A binder at this site on the tail fiber protein had to cover small nonpolar patches on a mostly helical surface while accommodating the lysines, arginines and polar side chains around them. Burying nonpolar surface is favorable, but taking water away from a charged or polar group is costly unless it gains a new partner.

Target sequence: MTTRISKTRALATIKSLEAKIRKATEQQLLIAVGEGKDKNQVVVGAAIEVADLSTRIKTDFQSLLDMMSQRDRIKAALIKSNAETIVEIGSRKMTVAEAIEAKRSMELKAQLLANMRKQFHAATVKFNTQKAQFDAKYERLQDSMATRDKKTSEDEVKMQLNLLELKNTPFLIDPLELEKLIKQHDEEYQDFATNVDFVLSESNASTLIEVE

Starting minibinder, 63 residues: SSELSADFPSKEDVIRFVYNDKDFSLEEALELLDDYEEEGFASAEEVAELKEVAREIYAAANS

Predicted starting complex, target first:
């Protein structure tokens, strides 16, 4: 016969069983030493017969094993439910287990996004500075045409300007199209982060698990 | 709202249940609340609030 319980009660029951198992493990008598050739004697220093102590030891140990088995069955049922239950978080469909893991990994995604922003900003500042320096140099070269004597040909000035452009034009090396990627990752991150706690809580509150 | 399941209409009800019926220590109750956060039953912020409620319930019971 199976029993249906909420996930909330299942977790509380697992925790309770673990505590009882730990206490029983520390306190439960498993072996004793007796005296005498007649093994049916009363245990020396205790008001209990050897047969009664033996029964108590066996019964208490079986109760401990039963608690372990019960805890294991509840945990297995919870794991199975998390692996089979589908949730939709923002635009993503996944199992409850996948959503819990994705929630744990949010820090990694946040760190990546922060570094993407940091590098994009630094590159933008550097590019703007280098572009301004290039434009100023280009303009000075053009202006030198108006102040030089007439020995400089128009073709020679064009050659010098073309060489400057060829060698010194700043450009971004941006194979990822990082600004667009930042926006996409931020939207996905916020969509998940905004919804995950509510969706998981709602799913977990309404899901019953079956335990042997 | 602060609901964990139909069995516990509020998350505070879980704390009173484990205190009264399961004989949890405060430490065990706080560990359960961490498990609830990990399993997605409550947000980190909700769990922090519930931990304060647990400390108050246990303090009142021992006063």
């Amino acid at each position: 016969m199976t029993t249906r319980i909420s996930k909330t009660r299942a977790l509380a029951t697992i925790k309770s069983l673990e505590a009882k198992i730990r206490k029983a493990t520390e306190q439960q008598l498993l072996i004793a030493v007796g005296e005498g050739k007649d093994k049916n004697q009363v245990v020396v220093g205790a008001a209990i017969e050897v047969a009664d102590l033996s029964t108590r030891i066996k019964t208490d140990f079986q109760s401990l094993l039963d608690m372990m088995s019960q805890r294991d069955r509840i945990k297995a049922a919870l794991i199975k439910s998390n692996a089979e239950t589908i949730v939709e978080i923002g635009s993503r469909k996944m199992t409850v287990a996948e959503a819990i893991e994705a929630k744990r990994s949010m820090e990694l995604k946040a760190q990546l996004l922060a570094n993407m922003r940091k590098q994009f900003h630094a590159a933008t500042v550097k590019f703007n500075t280098q572009k301004a320096q290039f434009d100023a140099k280009y303009e000075r070269l053009q202006d030198s045409m108006a102040t030089r004597d007439k020995k400089t040909s128009e073709d020679e000035v064009k050659m010098q300007l073309n060489l400057l452009e060829l060698k010194n034009t700043p450009f971004l090396i941006d194979p990822l199209e990082l600004e667009k990627l930042i926006k996409q990752h931020d939207e996905e991150y916020q969509d998940f982060a905004t919804n995950v706690d509510f969706v998981l809580s709602e799913s977990n509150a309404s899901t019953l698990i079956e335990v042997e | 709202s602060s609901e964990l399941s139909a069995d516990f209409p509020s998350k505070e009800d879980v704390i009173r249940f484990v205190y009264n019926d399961k004989d949890f220590s405060l430490e065990e109750a706080l560990e359960l609340l961490d498990d609830y956060e990990e399993e997605g039953f409550a947000s980190a912020e909700e769990v922090a609030e519930l931990k304060e409620v647990a400390r108050e319930i246990y303090a009142a019971a021992n006063s």

In the starting model, the binder's third helix lay against target Thr8, Leu11, Ala12 and Lys15, and the following loop reached target Ser201 and Asn204. Each candidate carried one or two swaps and was compared with the reference, meaning the best design up to that point. All structures and effects on binding described here were computed, with none measured experimentally.

## Candidate 1: D35P

D35P greatly reduced predicted binding. Binder Asp35, in the third helix, had formed a salt bridge with target Lys15, and the variant could not be placed with confidence. Proline removes both the charge and a backbone hydrogen-bond donor that a helix needs, so either loss may have mattered.

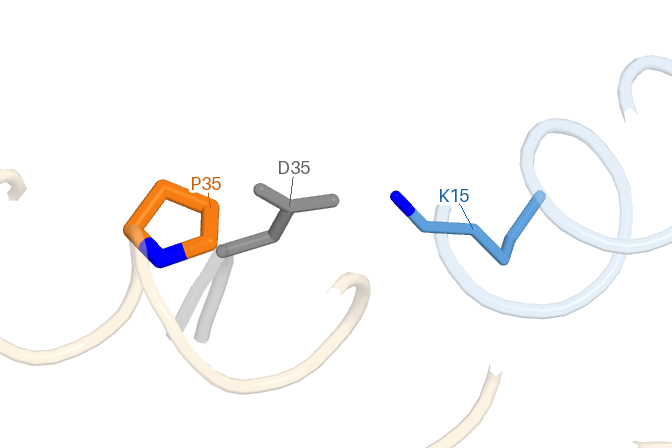
D35P laid onto the reference pose near target Lys15, with the old side chain gray, the new one orange and target residues blue. Throughout, dashed lines are the polar contacts of just the one model drawn; the text counts only contacts that most of the models share.

## Candidate 2: F17R

With F17R, predicted binding was reduced. Phe17, in the binder's second helix, had only grazed target Arg9. The new binding geometry was uncertain, but bringing one arginine toward another plausibly introduced repulsion.

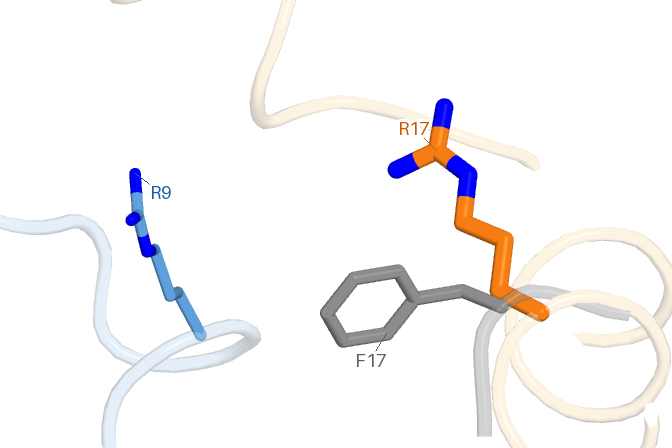
F17R beside target Arg9.

## Candidate 3: E39V

The swap E39V reduced predicted binding sharply. Binder Glu39 had rested against target Leu11 and hydrogen-bonded to target Asn82, while its backbone bonded to target Asn204. No reliable pose emerged for valine, which is short, lacks a polar tip and favors helices less, so it probably could not fill the same role.

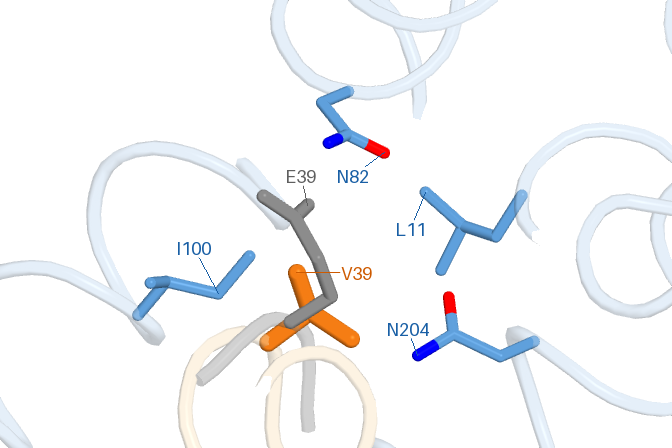
E39V overlaid on the reference pose, with target Leu11, Asn82, Ile100 and Asn204.

## Candidate 4: E31W

E31W left predicted binding much reduced. Like Asp35 one helical turn away, binder Glu31 had paired with target Lys15. The model did not settle on a placement for the variant, but a bulky, neutral ring cannot keep that salt bridge, which suggests that the lysine was best served by both acids.

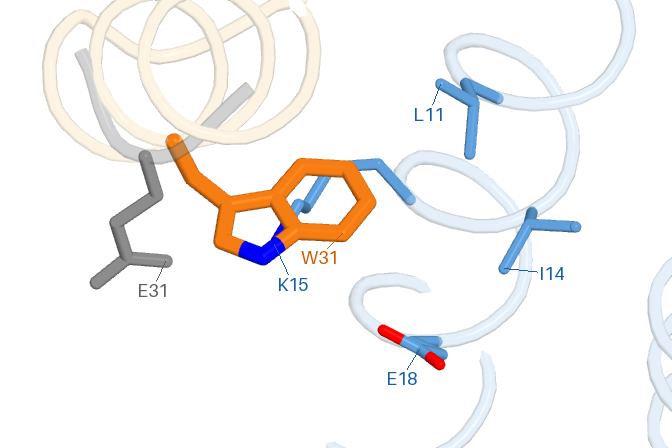
E31W superimposed on the reference pose near target Leu11, Ile14, Lys15 and Glu18.

## Candidate 5: G40H

For G40H, predicted binding was strongly reduced. Binder Gly40, just past the third helix, had used its backbone to hydrogen-bond with target Asn204 and the backbone of target Ser201. Glycine permits close approaches and unusual turns, and histidine may have obstructed either, although the new pose was too uncertain to tell.

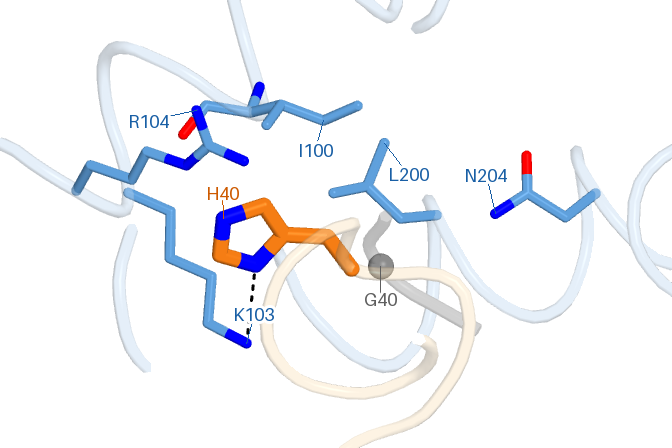
G40H among target Ile100, Lys103, Arg104, Leu200 and Asn204.

## Candidate 6: F24W+D35E

Together, F24W+D35E reduced predicted binding. Binder Phe24 had lain against target Lys15 and Ser16, and binder Asp35 had paired with the same lysine. Both swaps kept the general chemistry while adding size, so crowding is possible. With no dependable pose and neither swap tested alone, the cause remained unresolved.

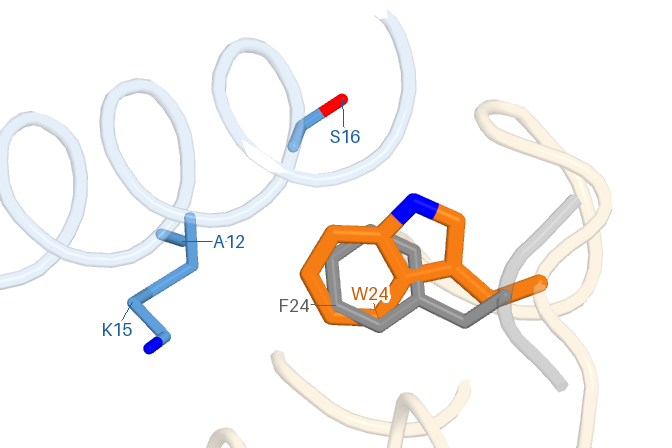
F24W with target Ala12, Lys15 and Ser16.

## Candidate 7: F24D+L32Y

The pair F24D+L32Y greatly reduced predicted binding. Binder Leu32 had nestled among target Leu11, Ala12 and Lys15, while binder Phe24 covered target Lys15 and Ser16. Tyrosine may have been too large for the first patch, or aspartate too polar for the second. The variant had no trustworthy placement, and the two effects could not be separated.

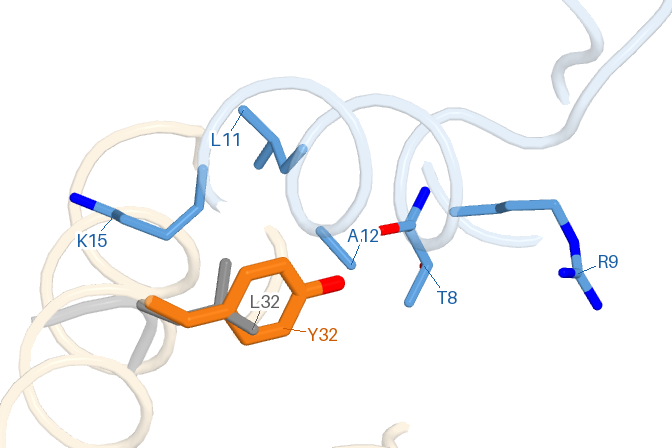
L32Y laid onto the reference pose beside target Thr8, Arg9, Leu11, Ala12 and Lys15.

## Candidate 8: E39R

After E39R, predicted binding was severely reduced. Binder Glu39 had contacted target Leu11, Asn82 and Asn204, whereas arginine's contacts could not be assigned reliably. A long side chain was apparently not enough here, and reversing the charge probably suited this lysine- and arginine-rich site poorly.

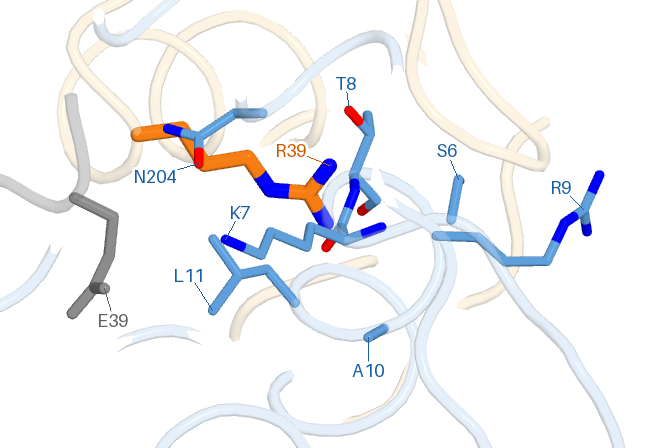
E39R overlaid on the reference pose, with target Ser6 through Leu11 and Asn204.

## Candidate 9: E39V+F41Y

E39V+F41Y reduced predicted binding by a large margin. Binder Phe41 had sat among target Lys7, Thr8, Leu11 and Asn204, sharing the last two with binder Glu39, and the altered complex was poorly defined. Because E39V alone had already caused a large loss, this result said little about tyrosine at position 41.

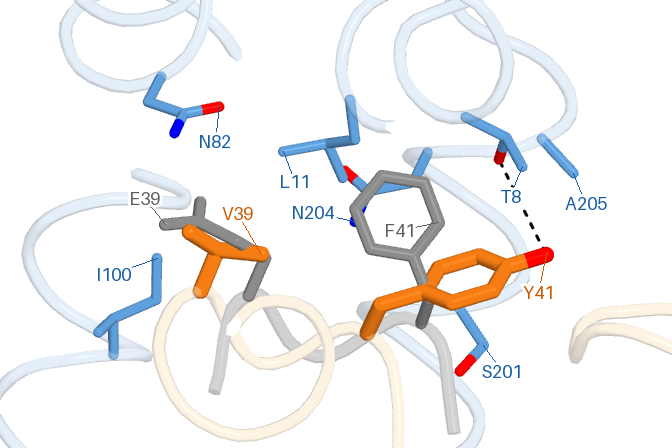
E39V+F41Y near target Thr8, Leu11, Asn82, Ile100, Ser201 and Asn204.

## Candidate 10: F24L

F24L improved predicted binding. Leucine in this binder loop touched target Lys15 and Ser16, as phenylalanine had. Elsewhere, binder Phe17 settled against target Arg9, and binder Lys22 gained contact with target Thr13 and a backbone hydrogen bond to target Ser16. The smaller nonpolar side chain may have let its neighbors approach more closely. This candidate replaced the starting design as the reference.

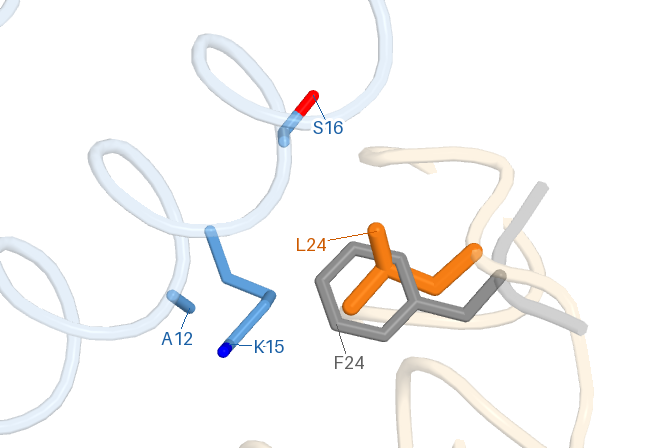
F24L next to target Ala12, Lys15 and Ser16.

## Candidate 11: F17Y

Adding F17Y greatly improved predicted binding. Both the old and new rings lay against target Arg9. Binder Asp7 now also pressed against that arginine, and binder Ser5 took over from Leu4 in packing against target Thr8. Tyrosine's hydroxyl may suit these polar surroundings, but the contacts did not explain the size of the gain. The reference now carried F17Y+F24L.

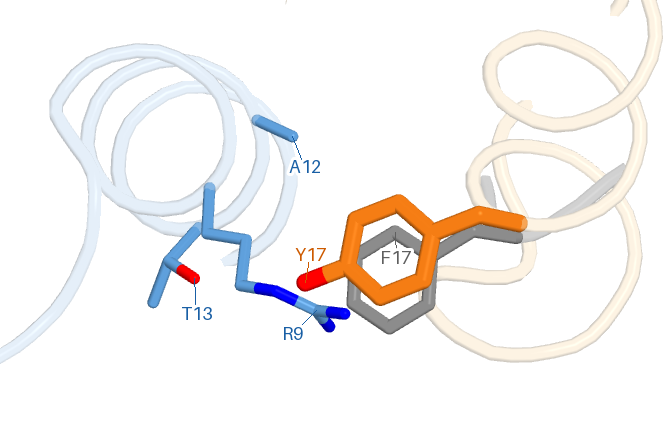
F17Y with target Arg9, Ala12 and Thr13.

## Candidate 12: V18L

With V18L, predicted binding was essentially unchanged. Valine and leucine at this position in the binder's second helix each only brushed target Ala12, so the extra carbon apparently added little. The reference kept Val18.

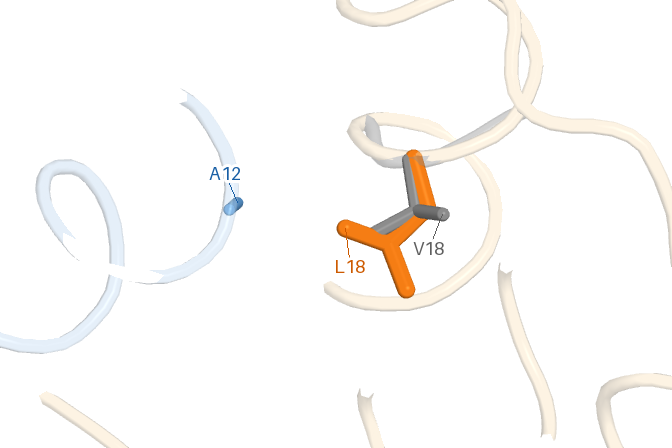
V18L near target Ala12.

## Candidate 13: D7W

D7W sharply reduced predicted binding. Asp7, in the binder's first helix, had hydrogen-bonded to target Ser6 and lain against target Arg9 in a salt bridge. The variant gave no convincing pose. Tryptophan cannot reproduce a carboxylate's interactions, and its bulk may have added to the cost.

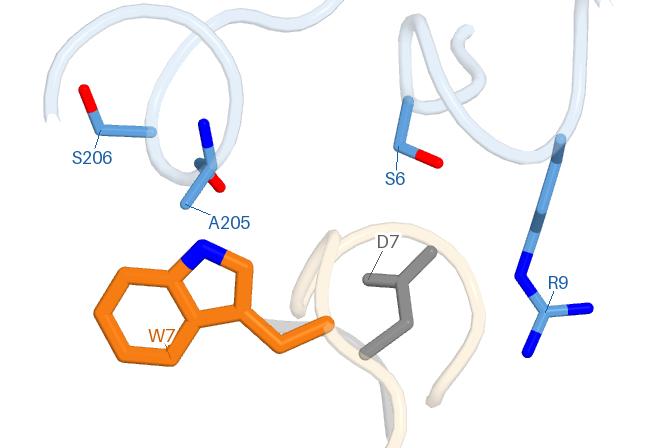
D7W among target Ser6, Arg9, Ala205 and Ser206.

## Candidate 14: E3A+V18L

Predicted binding for E3A+V18L was improved. Binder Glu3 had scarcely reached target Ser201 and Ala205, whereas Ala3 made a backbone hydrogen bond to Ser201 and fitted against target Asn204 and Ala205. Binder Leu18 still only skimmed target Ala12.

Binder Leu4 traded a backbone hydrogen bond to target Thr8 for packing against it, and the backbone of binder Glu37 bonded to target Lys103. Binder Ser5 and Asp7 lost their packing against target Thr8 and Arg9, respectively. Since V18L alone had been neutral, E3A was the likely contributor, perhaps by letting the first helix sit closer. Both swaps entered the reference.

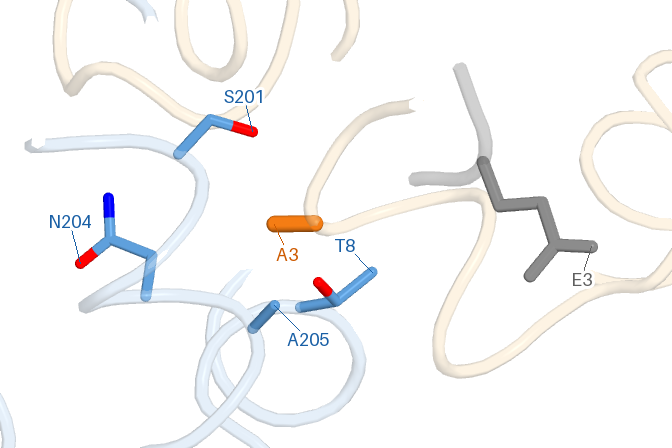
E3A, with the old binder laid onto the new pose, near target Thr8, Ser201, Asn204 and Ala205.

## Candidate 15: Y36A

Y36A left predicted binding greatly reduced. Binder Tyr36 had covered target Thr8 and Leu11 and hydrogen-bonded to the backbone of Thr8. Although the variant could not be positioned reliably, alanine's methyl group was presumably too small to provide that cover, and it offers no hydroxyl.

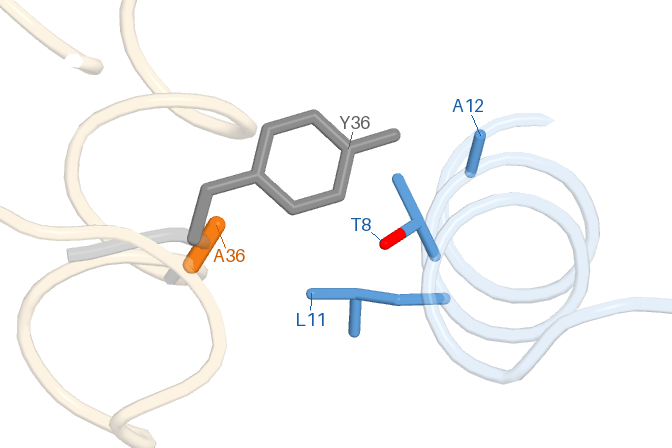
Y36A beside target Thr8, Leu11 and Ala12.

## Candidate 16: Y17R

Y17R strongly reduced predicted binding. Where binder Tyr17 had rested on target Arg9, two positive charges now sat close together. The binder shifted: its Ala3 lost contact with target Ser201, Asn204 and Ala205, while its Phe8 met target Ser6, Ser206 and Leu208. Charge repulsion would account for both this result and that of F17R.

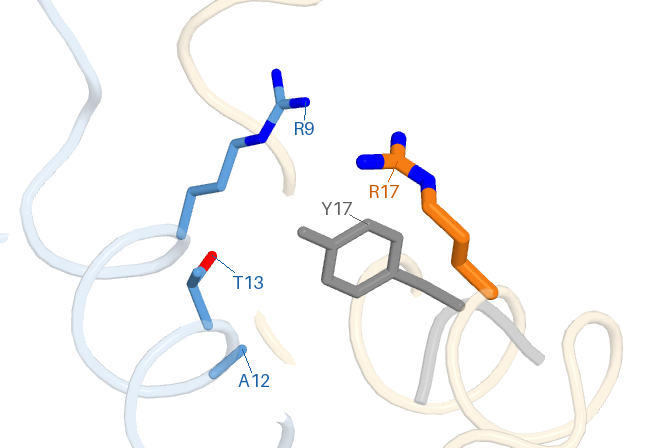
Y17R with target Arg9, Ala12 and Thr13.

## The highest-ranked design

Candidate 14, carrying E3A+F17Y+V18L+F24L, ranked highest overall. Its predicted binding was greatly improved over the start, and its interface was modelled with confidence.

Final sequence: SSALSADFPSKEDVIRYLYNDKDLSLEEALELLDDYEEEGFASAEEVAELKEVAREIYAAANS

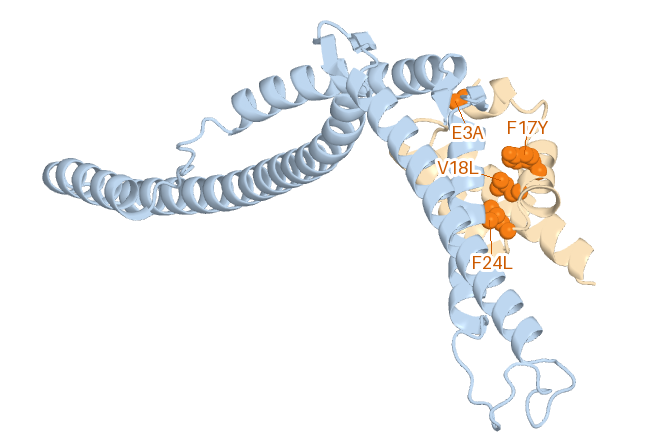
The whole final complex, with the target pale blue, the binder pale orange and the side chains changed by E3A+F17Y+V18L+F24L as orange spheres.

## What the target wanted

The predictions favored keeping the binder's third helix and following loop intact. Acidic Glu31 and Asp35 paired with target Lys15, while Leu32, Tyr36 and Phe41 covered the patch around target Leu11. Glutamate was preferred to valine or arginine at binder position 39, although in the final model its side chain lay against target Ile100 and no longer bonded to Asn82. Binder Gly40 supplied close backbone hydrogen bonds. The case for Leu32 and Phe41 rested mainly on contacts, since neither was changed alone.

Around this core, the predictions favored a small residue at binder position 3, aspartate at 7 and an aromatic ring, preferably tyrosine, at 17, the last two both meeting target Arg9. A moderately sized nonpolar residue suited position 24, and 18 accepted valine or leucine. They disfavored positive charge facing target Arg9, proline at binder position 35, trimming Tyr36, and bulky rings in place of Asp7, Glu31 or Gly40.